# Design review: an antibody Fv against a Kocuria DUF1918 protein

The target was a DUF1918 domain-containing protein from Kocuria, or possibly one domain of it. Its site spanned strands, a short helix and a loop.

Target sequence: MTAPSPTTAPARWILGLSRVAPGDRIEVWEHRKLRCTGTVSQVAPHLGVLWLLEDRTGIPRLATLRDHRLRRCPLRPAA

Starting Fv: VH: QVQLQQSGPDVVRPGVSVKISCKGSGYTFKFMIMHWVKQSHAKSLEWIGVIAVLIDKIKYNQKFKGKAAITVDKSSSTAYLELARLTSEDSAIYYCASDTPFSSREYWGQGTSVTVSS VL: DIVLTQSPATLSVTPGDSVSLSCRASQTVYENLHWYQQKSHESPRLLIKYASTLMSGIPSRFSGSGSGTDFTLSINSVETEDFGMYFCQQTSGSTITFGAGTKLELK

Folding the sequences together gives this model.
């Protein structure tokens, strides 16, 4: 039996944008398909939208909670 | 290089409407999330509403529903704020403000003074 | 609406003093709290976003701290160019709101 650690929470689906900030790493899912991953550049929590920059291309993408499912990228423990 | 240029001051009679423009110059107007903000004399700033230009998604402060209407003309890179049925309570400086996804900078227009007098 | 209460309303200081400005939210805004400076006859200028992130071009004597409901803007060694109004803003709620401001003025 191991004690829970506050840093071992699994990757979480994003249900509201109030805890999302520029620099956060997220996955954009459409249905059951991962569409892209990137870094948040701009957030409008009151609109339910954000801009991210796609990892490999830097292409700006608009994501919404209405049209997409958003998930934080998993954190990896240091070795 | 991003600039937000607002229309000049307006002095108007009570009961009429006014339309304030905010012209963006720069490459990324369609990527802007554009806000409108009211500043009354000696008072804090009040948020009027916002538009995500790319998808024409608008949200208003409930206080300004029925008073304010936000529109954009993408072909001229211009956002508009229309204020209806003006009273002396609407006398203020009105600002547009925006970010772009390519920059961490926030851009503000120079402000538009609206004076409602009889 | 989330109410932001700024204190003090006025802060009279001598250049070289270090000061702290307070902003308290009526409910948690997490880290969605931003600080603006407004000098006479100018548009607001964003100093700090997300509680503690200093904007490019803003002097390092400005810093921000806090989360949840209690936030502080600190100015280490005030300069004459720093006099003016300071507003906090929250973007967490369904309506964006601002505090009433703190006036920083020469003593």
């Amino acid at each position: 039996m191991t004690a829970p650690s506050p840093t071992t929470a699994p990757a979480r689906w994003i249900l509201g944008l109030s805890r999302v900030a520029p620099g956060d790493r997220i996955e954009v899912w459409e249905h059951r398909k991962l569409r892209c991953t990137g870094t948040v550049s701009q957030v409008a929590p009151h609109l339910g939208v954000l801009w991210l920059l796609e990892d490999r291309t830097g292409i700006p993408r608009l994501a919404t909670l209405r049209d997409h499912r958003l998930r934080r990228c998993p954190l990896r423990p240091a070795a | 290089q991003v600039q937000l240029q607002q229309s000049g001051p307006d002095v108007v009679r009570p009961g009429v409407s006014v339309k304030i423009s905010c012209k963006g110059s720069g490459y990324t107007f369609k990527f802007m999330i554009m806000h409108w903000v009211k500043q009354s004399h000696a008072k804090s700033l009040e948020w009027i509403g916002v538009i995500a230009v790319l998808i024409d998604k608008i949200k208003y402060n409930q206080k300004f529903k029925g008073k304010a209407a936000i529109t954009v003309d993408k072909s001229s890179s211009t956002a508009y704020l229309e204020l209806a049925r003006l009273t002396s309570e609407d006398s203020a400086i009105y600002y547009c403000a925006s970010d772009t996804p390519f920059s961490s900078r926030e851009y503000w227009g120079q402000g538009t003074s609206v004076t409602v007098s009889s | 609406d989330i109410v932001l209460t700024q204190s003090p309303a006025t802060l009279s200081v001598t250049p070289g003093d270090s000061v702290s400005l307070s902003c308290r939210a009526s409910q948690t805004v997490y880290e969605n709290l931003h600080w603006y400076q407004q000098k006479s006859h100018e548009s607001p200028r964003l100093l700090i976003k997300y509680a503690s992130t200093l904007m490019s071009g803003i002097p390092s004597r400005f810093s921000g701290s806090g989360s949840g409901t209690d936030f502080t803007l600190s100015i280490n060694s005030v300069e004459t160019e720093d006099f003016g109004m300071y507003f906090c803003q929250q973007t967490s709620g369904s309506t964006i709101t601002f505090g009433a401001g703190t006036k920083l003025e020469l003593k």

Initially, VH covered target Trp51, Pro60, Leu62 and Leu47, VL met the Ser18–Pro22 loop, and both touched His46. Binder residues are marked VH or VL and numbered sequentially along each chain; unmarked residues are the target's. All structures and binding changes came from computational prediction, with nothing measured experimentally.

## Round 1

VH p.Asp99Lys replaced an aspartate that rested against Gln42. The swap was predicted to improve binding and became the running best. Lysine kept that contact, while the VH Thr100 backbone gained a hydrogen bond to Gln42 and the VL Ser92 side chain lost one to Ser18. The longer side chain may have seated CDR-H3 better.

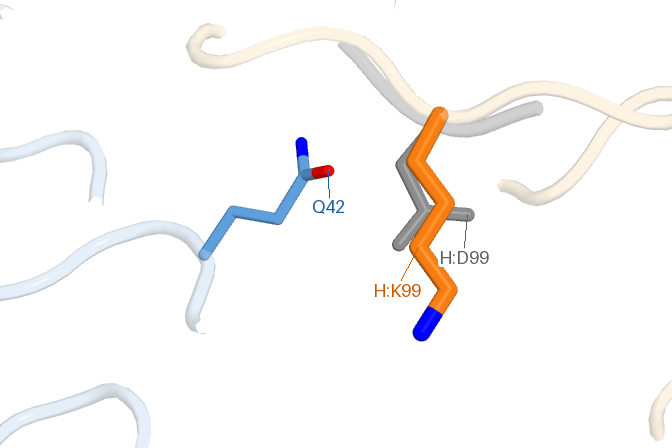
VH p.Asp99Lys beside Gln42, with the old side chain gray, the new one orange and the target blue. Only one of the repeated predictions is pictured each time, with dashes for its possible hydrogen bonds; the text counts only contacts that most of the models share.

## Round 2

In VH p.Ala52Trp/p.Lys99Tyr/p.Pro101Thr, the alanine had grazed Leu47, the lysine had met Gln42, and the proline had touched Trp51 and Pro60 while its backbone bonded to Ser41. The variant scored far below the running best. No reliable pose emerged; added bulk or lost loop rigidity were possible causes.

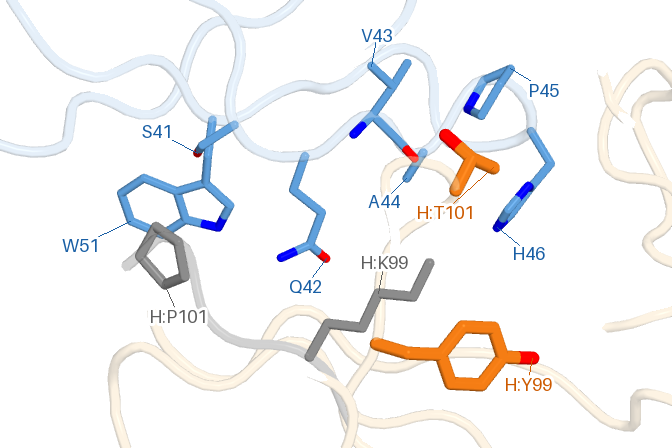
VH p.Lys99Tyr/p.Pro101Thr laid onto the earlier pose, near Ser41, Gln42 and Trp51.

## Round 3

VH p.Lys57Gly/p.Lys99Leu came with VL p.Asn32Ser. VH Lys57 and VL Asn32 had hydrogen-bonded to the backbones of Leu47 and Ser18, respectively, and VH Lys99 had contacted Gln42. The set was expected to reduce affinity and was dropped. Glycine only brushed Leu47, and neither other replacement held a contact, suggesting that the shorter side chains lacked reach.

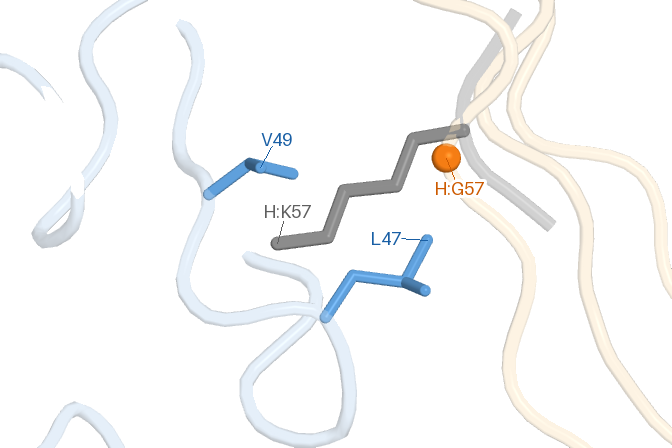
VH p.Lys57Gly beside Leu47 and Val49.

## Round 4

VH p.Phe31Leu/p.Val50Asn/p.Pro101Tyr replaced a valine against Leu47 and two rings against Trp51 and Pro60. The combination was computed to be strongly unfavorable. The Fv could not be placed with confidence, perhaps because two hydrophobic patches were disturbed together.

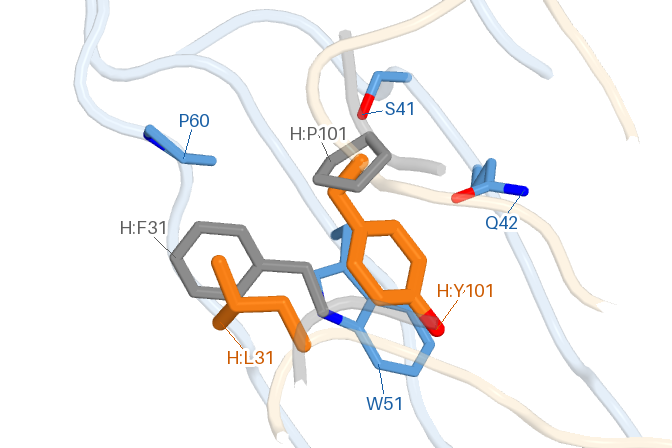
VH p.Phe31Leu/p.Pro101Tyr with Ser41, Gln42, Trp51 and Pro60.

## Round 5

VH p.Phe31Tyr/p.Leu54Lys accompanied VL p.Ile96Val. The phenylalanine had lain against Trp51 and Pro60, with a backbone hydrogen bond to Trp51; the leucine had touched Trp51 and Leu62, and the isoleucine His46. This design scored above the running best and replaced it.

Tyrosine and valine preserved their predecessors' contacts, lysine kept only Trp51, and VL Ser92 regained its side-chain bond to Ser18. Tyrosine and lysine may have suited a partly exposed patch by pairing nonpolar surfaces with polar tips, though no swap was isolated.

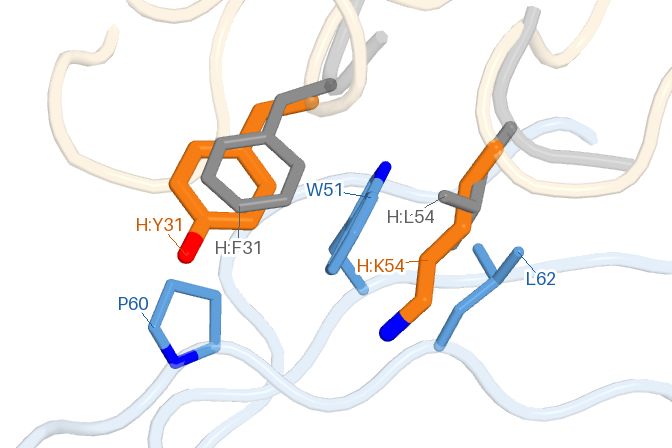
VH p.Phe31Tyr/p.Leu54Lys with Trp51, Pro60 and Leu62.

## Round 6

VH p.Val50Phe/p.Phe102Ile and VL p.Ser94Leu changed residues that had met Leu47, Pro60 and, faintly, His46, respectively. They were predicted to impair binding severely. Without a dependable pose, crowding at the helix remained only a plausible explanation.

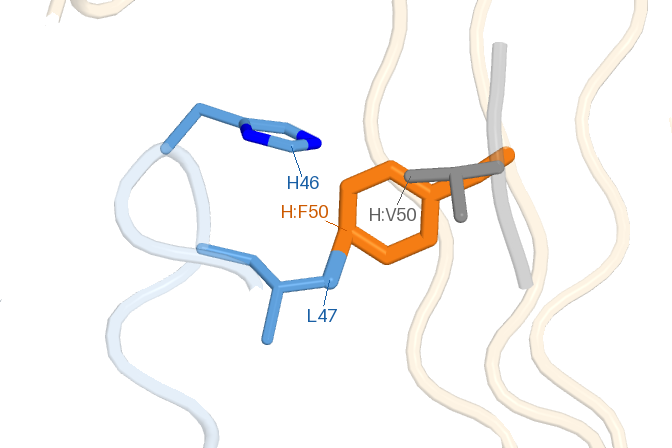
VH p.Val50Phe beside His46 and Leu47.

## Round 7

VH p.Tyr31Arg replaced the ring on Trp51 and Pro60, while VL p.Tyr30Asn/p.Glu31Ile replaced a ring on Ser18 and Arg19 and a glutamate without stable contacts. The result scored far below the running best.

Arginine retained the packing but lost the backbone bond to Trp51, asparagine kept only Arg19, and isoleucine grazed Ala21. Despite some new packing elsewhere, backbone bonds from VH Thr100 to Gln42 and VL Ser92 to Ser18 disappeared. Removing both rings may have loosened both chains' hold.

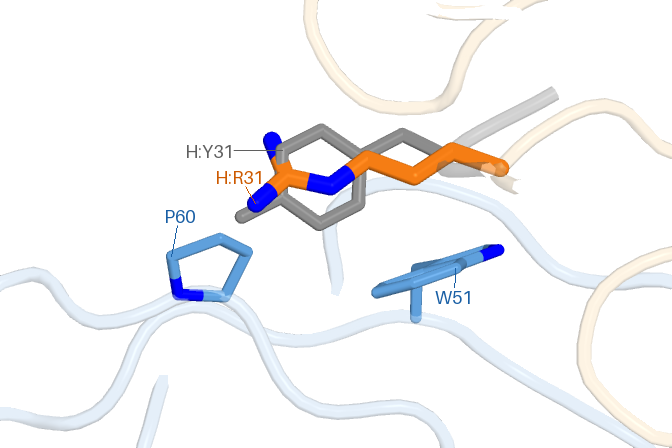
VH p.Tyr31Arg with Trp51 and Pro60.

## Round 8

VL p.Ser92Ala altered a serine that hydrogen-bonded to Ser18 through both backbone and side chain. It scored about level with the running best and was not adopted. Alanine kept the backbone bond, so the hydroxyl appeared dispensable.

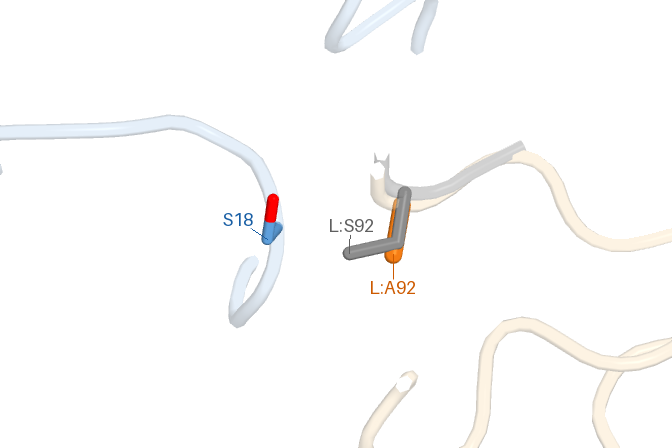
VL p.Ser92Ala beside Ser18.

## Round 9

VH p.Tyr31Phe/p.Ile55Leu was paired with VL p.Glu31Gln. The tyrosine had engaged Trp51 and Pro60, the isoleucine Leu62, and the glutamate nothing consistently. These swaps were expected to hurt binding and were discarded. Their own contacts were unchanged, but VH Thr100 lost its backbone bond to Gln42, possibly reflecting a small shift in fit.

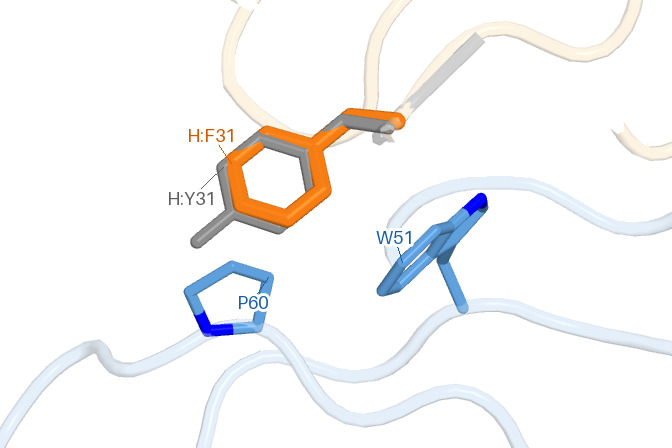
VH p.Tyr31Phe with Trp51 and Pro60.

## Round 10

VH p.Lys30Arg exchanged a lysine that only skimmed Trp51. The swap was computed to be roughly neutral, leaving the running best in place. Arginine was equally peripheral and carried the same charge, which probably explained the indifference.

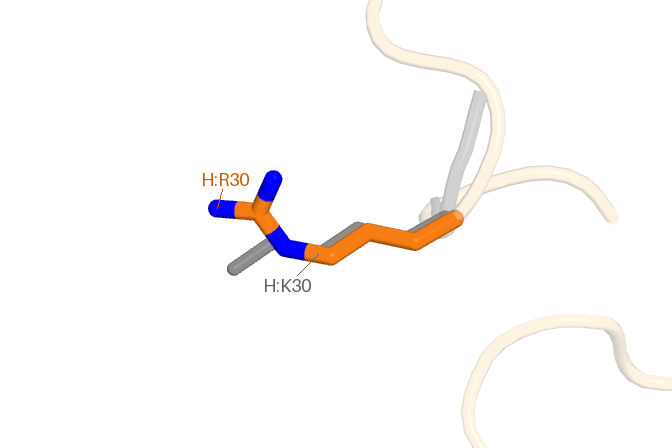
VH p.Lys30Arg, with no target residue near enough to draw.

## Round 11

VH p.Met34Leu and VL p.Glu31Lys changed residues with no persistent target contact. The pair was expected to enhance affinity and was carried forward. Neither new residue held a contact either, although VH Lys54 now reached Leu62. Internal packing or the charge reversal might have contributed, but the contacts did not settle the cause.

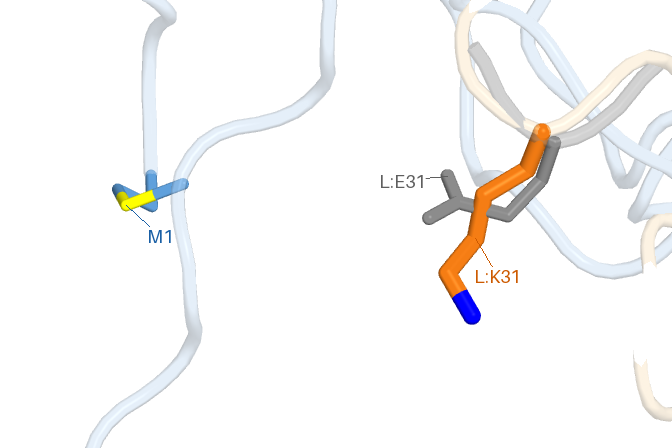
VL p.Glu31Lys with target Met1.

## Round 12

VH p.Tyr31Ser joined VL p.Tyr50Phe/p.Val96Ile. VH Tyr31 had covered Trp51 and Pro60, VL Tyr50 Ala21 and Pro22, and VL Val96 His46. The variant was predicted to impair binding greatly.

Both VL replacements kept their contacts, whereas serine held Trp51 but lost Pro60. Side-chain hydrogen bonds from VH Lys59 to the His46 backbone and VL Ser92 to Ser18 also vanished. The missing ring was a plausible, unproven cause.

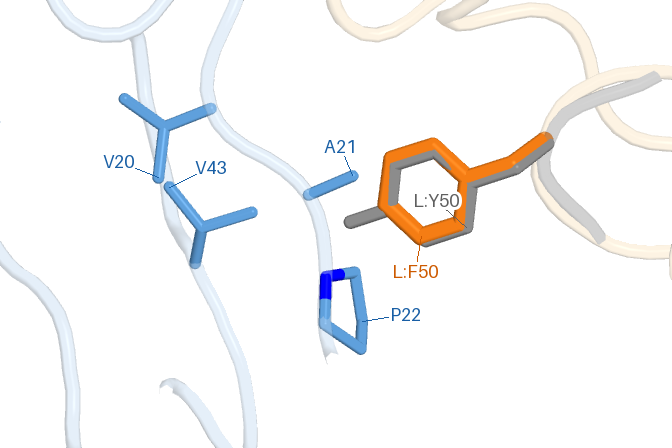
VL p.Tyr50Phe near Ala21 and Pro22, with the old binder laid onto the new pose.

## Round 13

In VL p.Thr91Ser/p.Gly93Pro, both original residues had brushed His46, and the threonine also Pro45. Predicted binding was essentially unchanged, so the running best stood. Serine settled against Pro45, proline made only glancing contacts, and VH Val50 reached His46. VL Ser92 traded its Ser18 bonds for a backbone bond with His46, so gains may have offset losses.

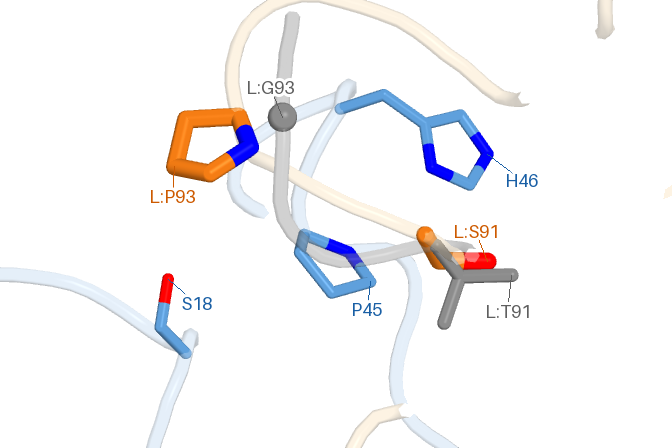
VL p.Thr91Ser/p.Gly93Pro with Ser18, Pro45 and His46.

## Round 14

VH p.Phe102Tyr and VL p.Asn32Phe replaced a ring against Pro60 and an amide bonded to the Ser18 backbone. Together they were computed to be highly unfavorable.

Tyrosine added Leu53, and the new phenylalanine lay against Ser18, Val43 and Pro45. However, the amide's bond was gone, as were those from VL Ser92 to Ser18 and the VH Lys54 contact with Leu62. Extra packing apparently could not replace the polar contacts.

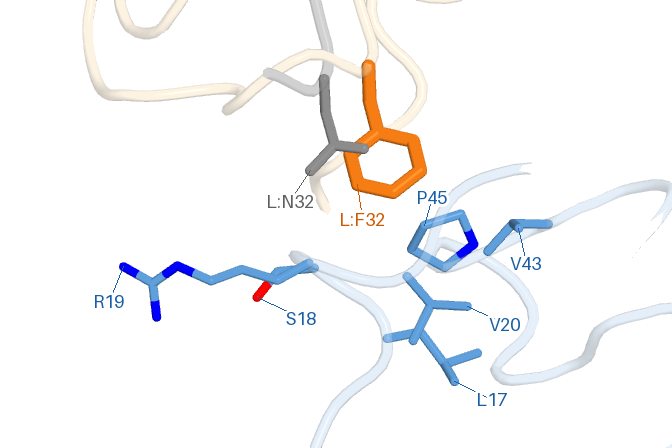
VL p.Asn32Phe with Ser18, Val43, Pro45 and their neighbors.

## Round 15

VH p.Tyr31Phe/p.Thr100Ser altered the tyrosine on Trp51 and Pro60 and a threonine that by then only grazed Gln42. The design scored below the running best. Contacts were unchanged and offered no explanation, although round 9 had also removed this tyrosine's hydroxyl, hinting that it mattered.

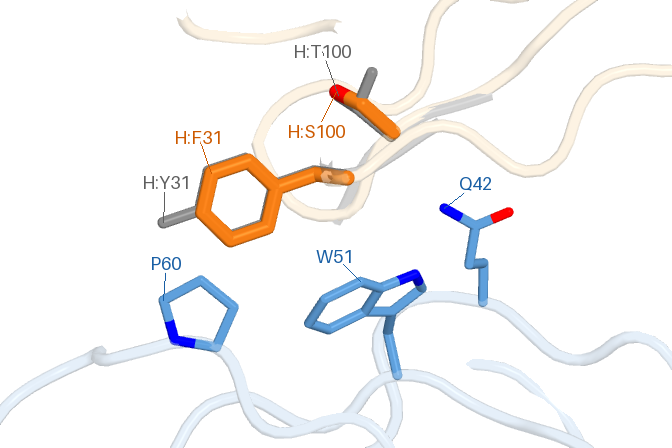
VH p.Tyr31Phe/p.Thr100Ser with Gln42, Trp51 and Pro60.

## The final design and what the predictions favored

The overall best came from round 11. It carried VH p.Phe31Tyr/p.Met34Leu/p.Leu54Lys/p.Asp99Lys and VL p.Glu31Lys/p.Ile96Val, scored far above the start and had a confidently predicted interface.

Final Fv: VH: QVQLQQSGPDVVRPGVSVKISCKGSGYTFKYMILHWVKQSHAKSLEWIGVIAVKIDKIKYNQKFKGKAAITVDKSSSTAYLELARLTSEDSAIYYCASKTPFSSREYWGQGTSVTVSS VL: DIVLTQSPATLSVTPGDSVSLSCRASQTVYKNLHWYQQKSHESPRLLIKYASTLMSGIPSRFSGSGSGTDFTLSINSVETEDFGMYFCQQTSGSTVTFGAGTKLELK

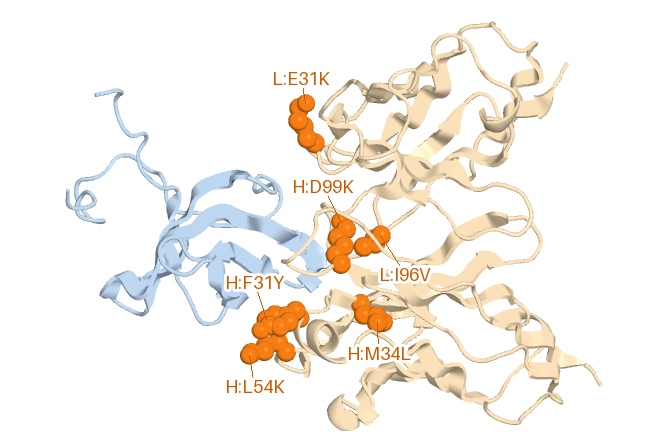
The final complex, with the target pale blue, the binder pale orange and side chains that differ from the start as orange spheres.

The predictions favored rings against Trp51 and Pro60, a patch covered by VH Tyr31, VH Pro101 and VH Phe102, with VH Lys54 and VH Ile55 extending to Leu62. Beside Gln42, they preferred VH Lys99 to aspartate, the only gain traced to a single swap. At His46 and Leu47, they favored compact VL Val96 and VH Val50 alongside VH His35 and VH Trp47, with long VH Lys57 and VH Lys59 reaching the target backbone. On the loop, the favored arrangement combined aromatic VL Tyr30 and VL Tyr50 with hydrogen bonds to Ser18 from the VL Asn32 amide and VL Ser92 backbone.

Modest changes at VH 30 and VL 91–93 were tolerated. On the evidence of combined swaps only, the predictions argued against removing the ring at VH 31, replacing VH Pro101 or VH Val50, shortening VH Lys57, or trading the VL Asn32 hydrogen bond for hydrophobic bulk.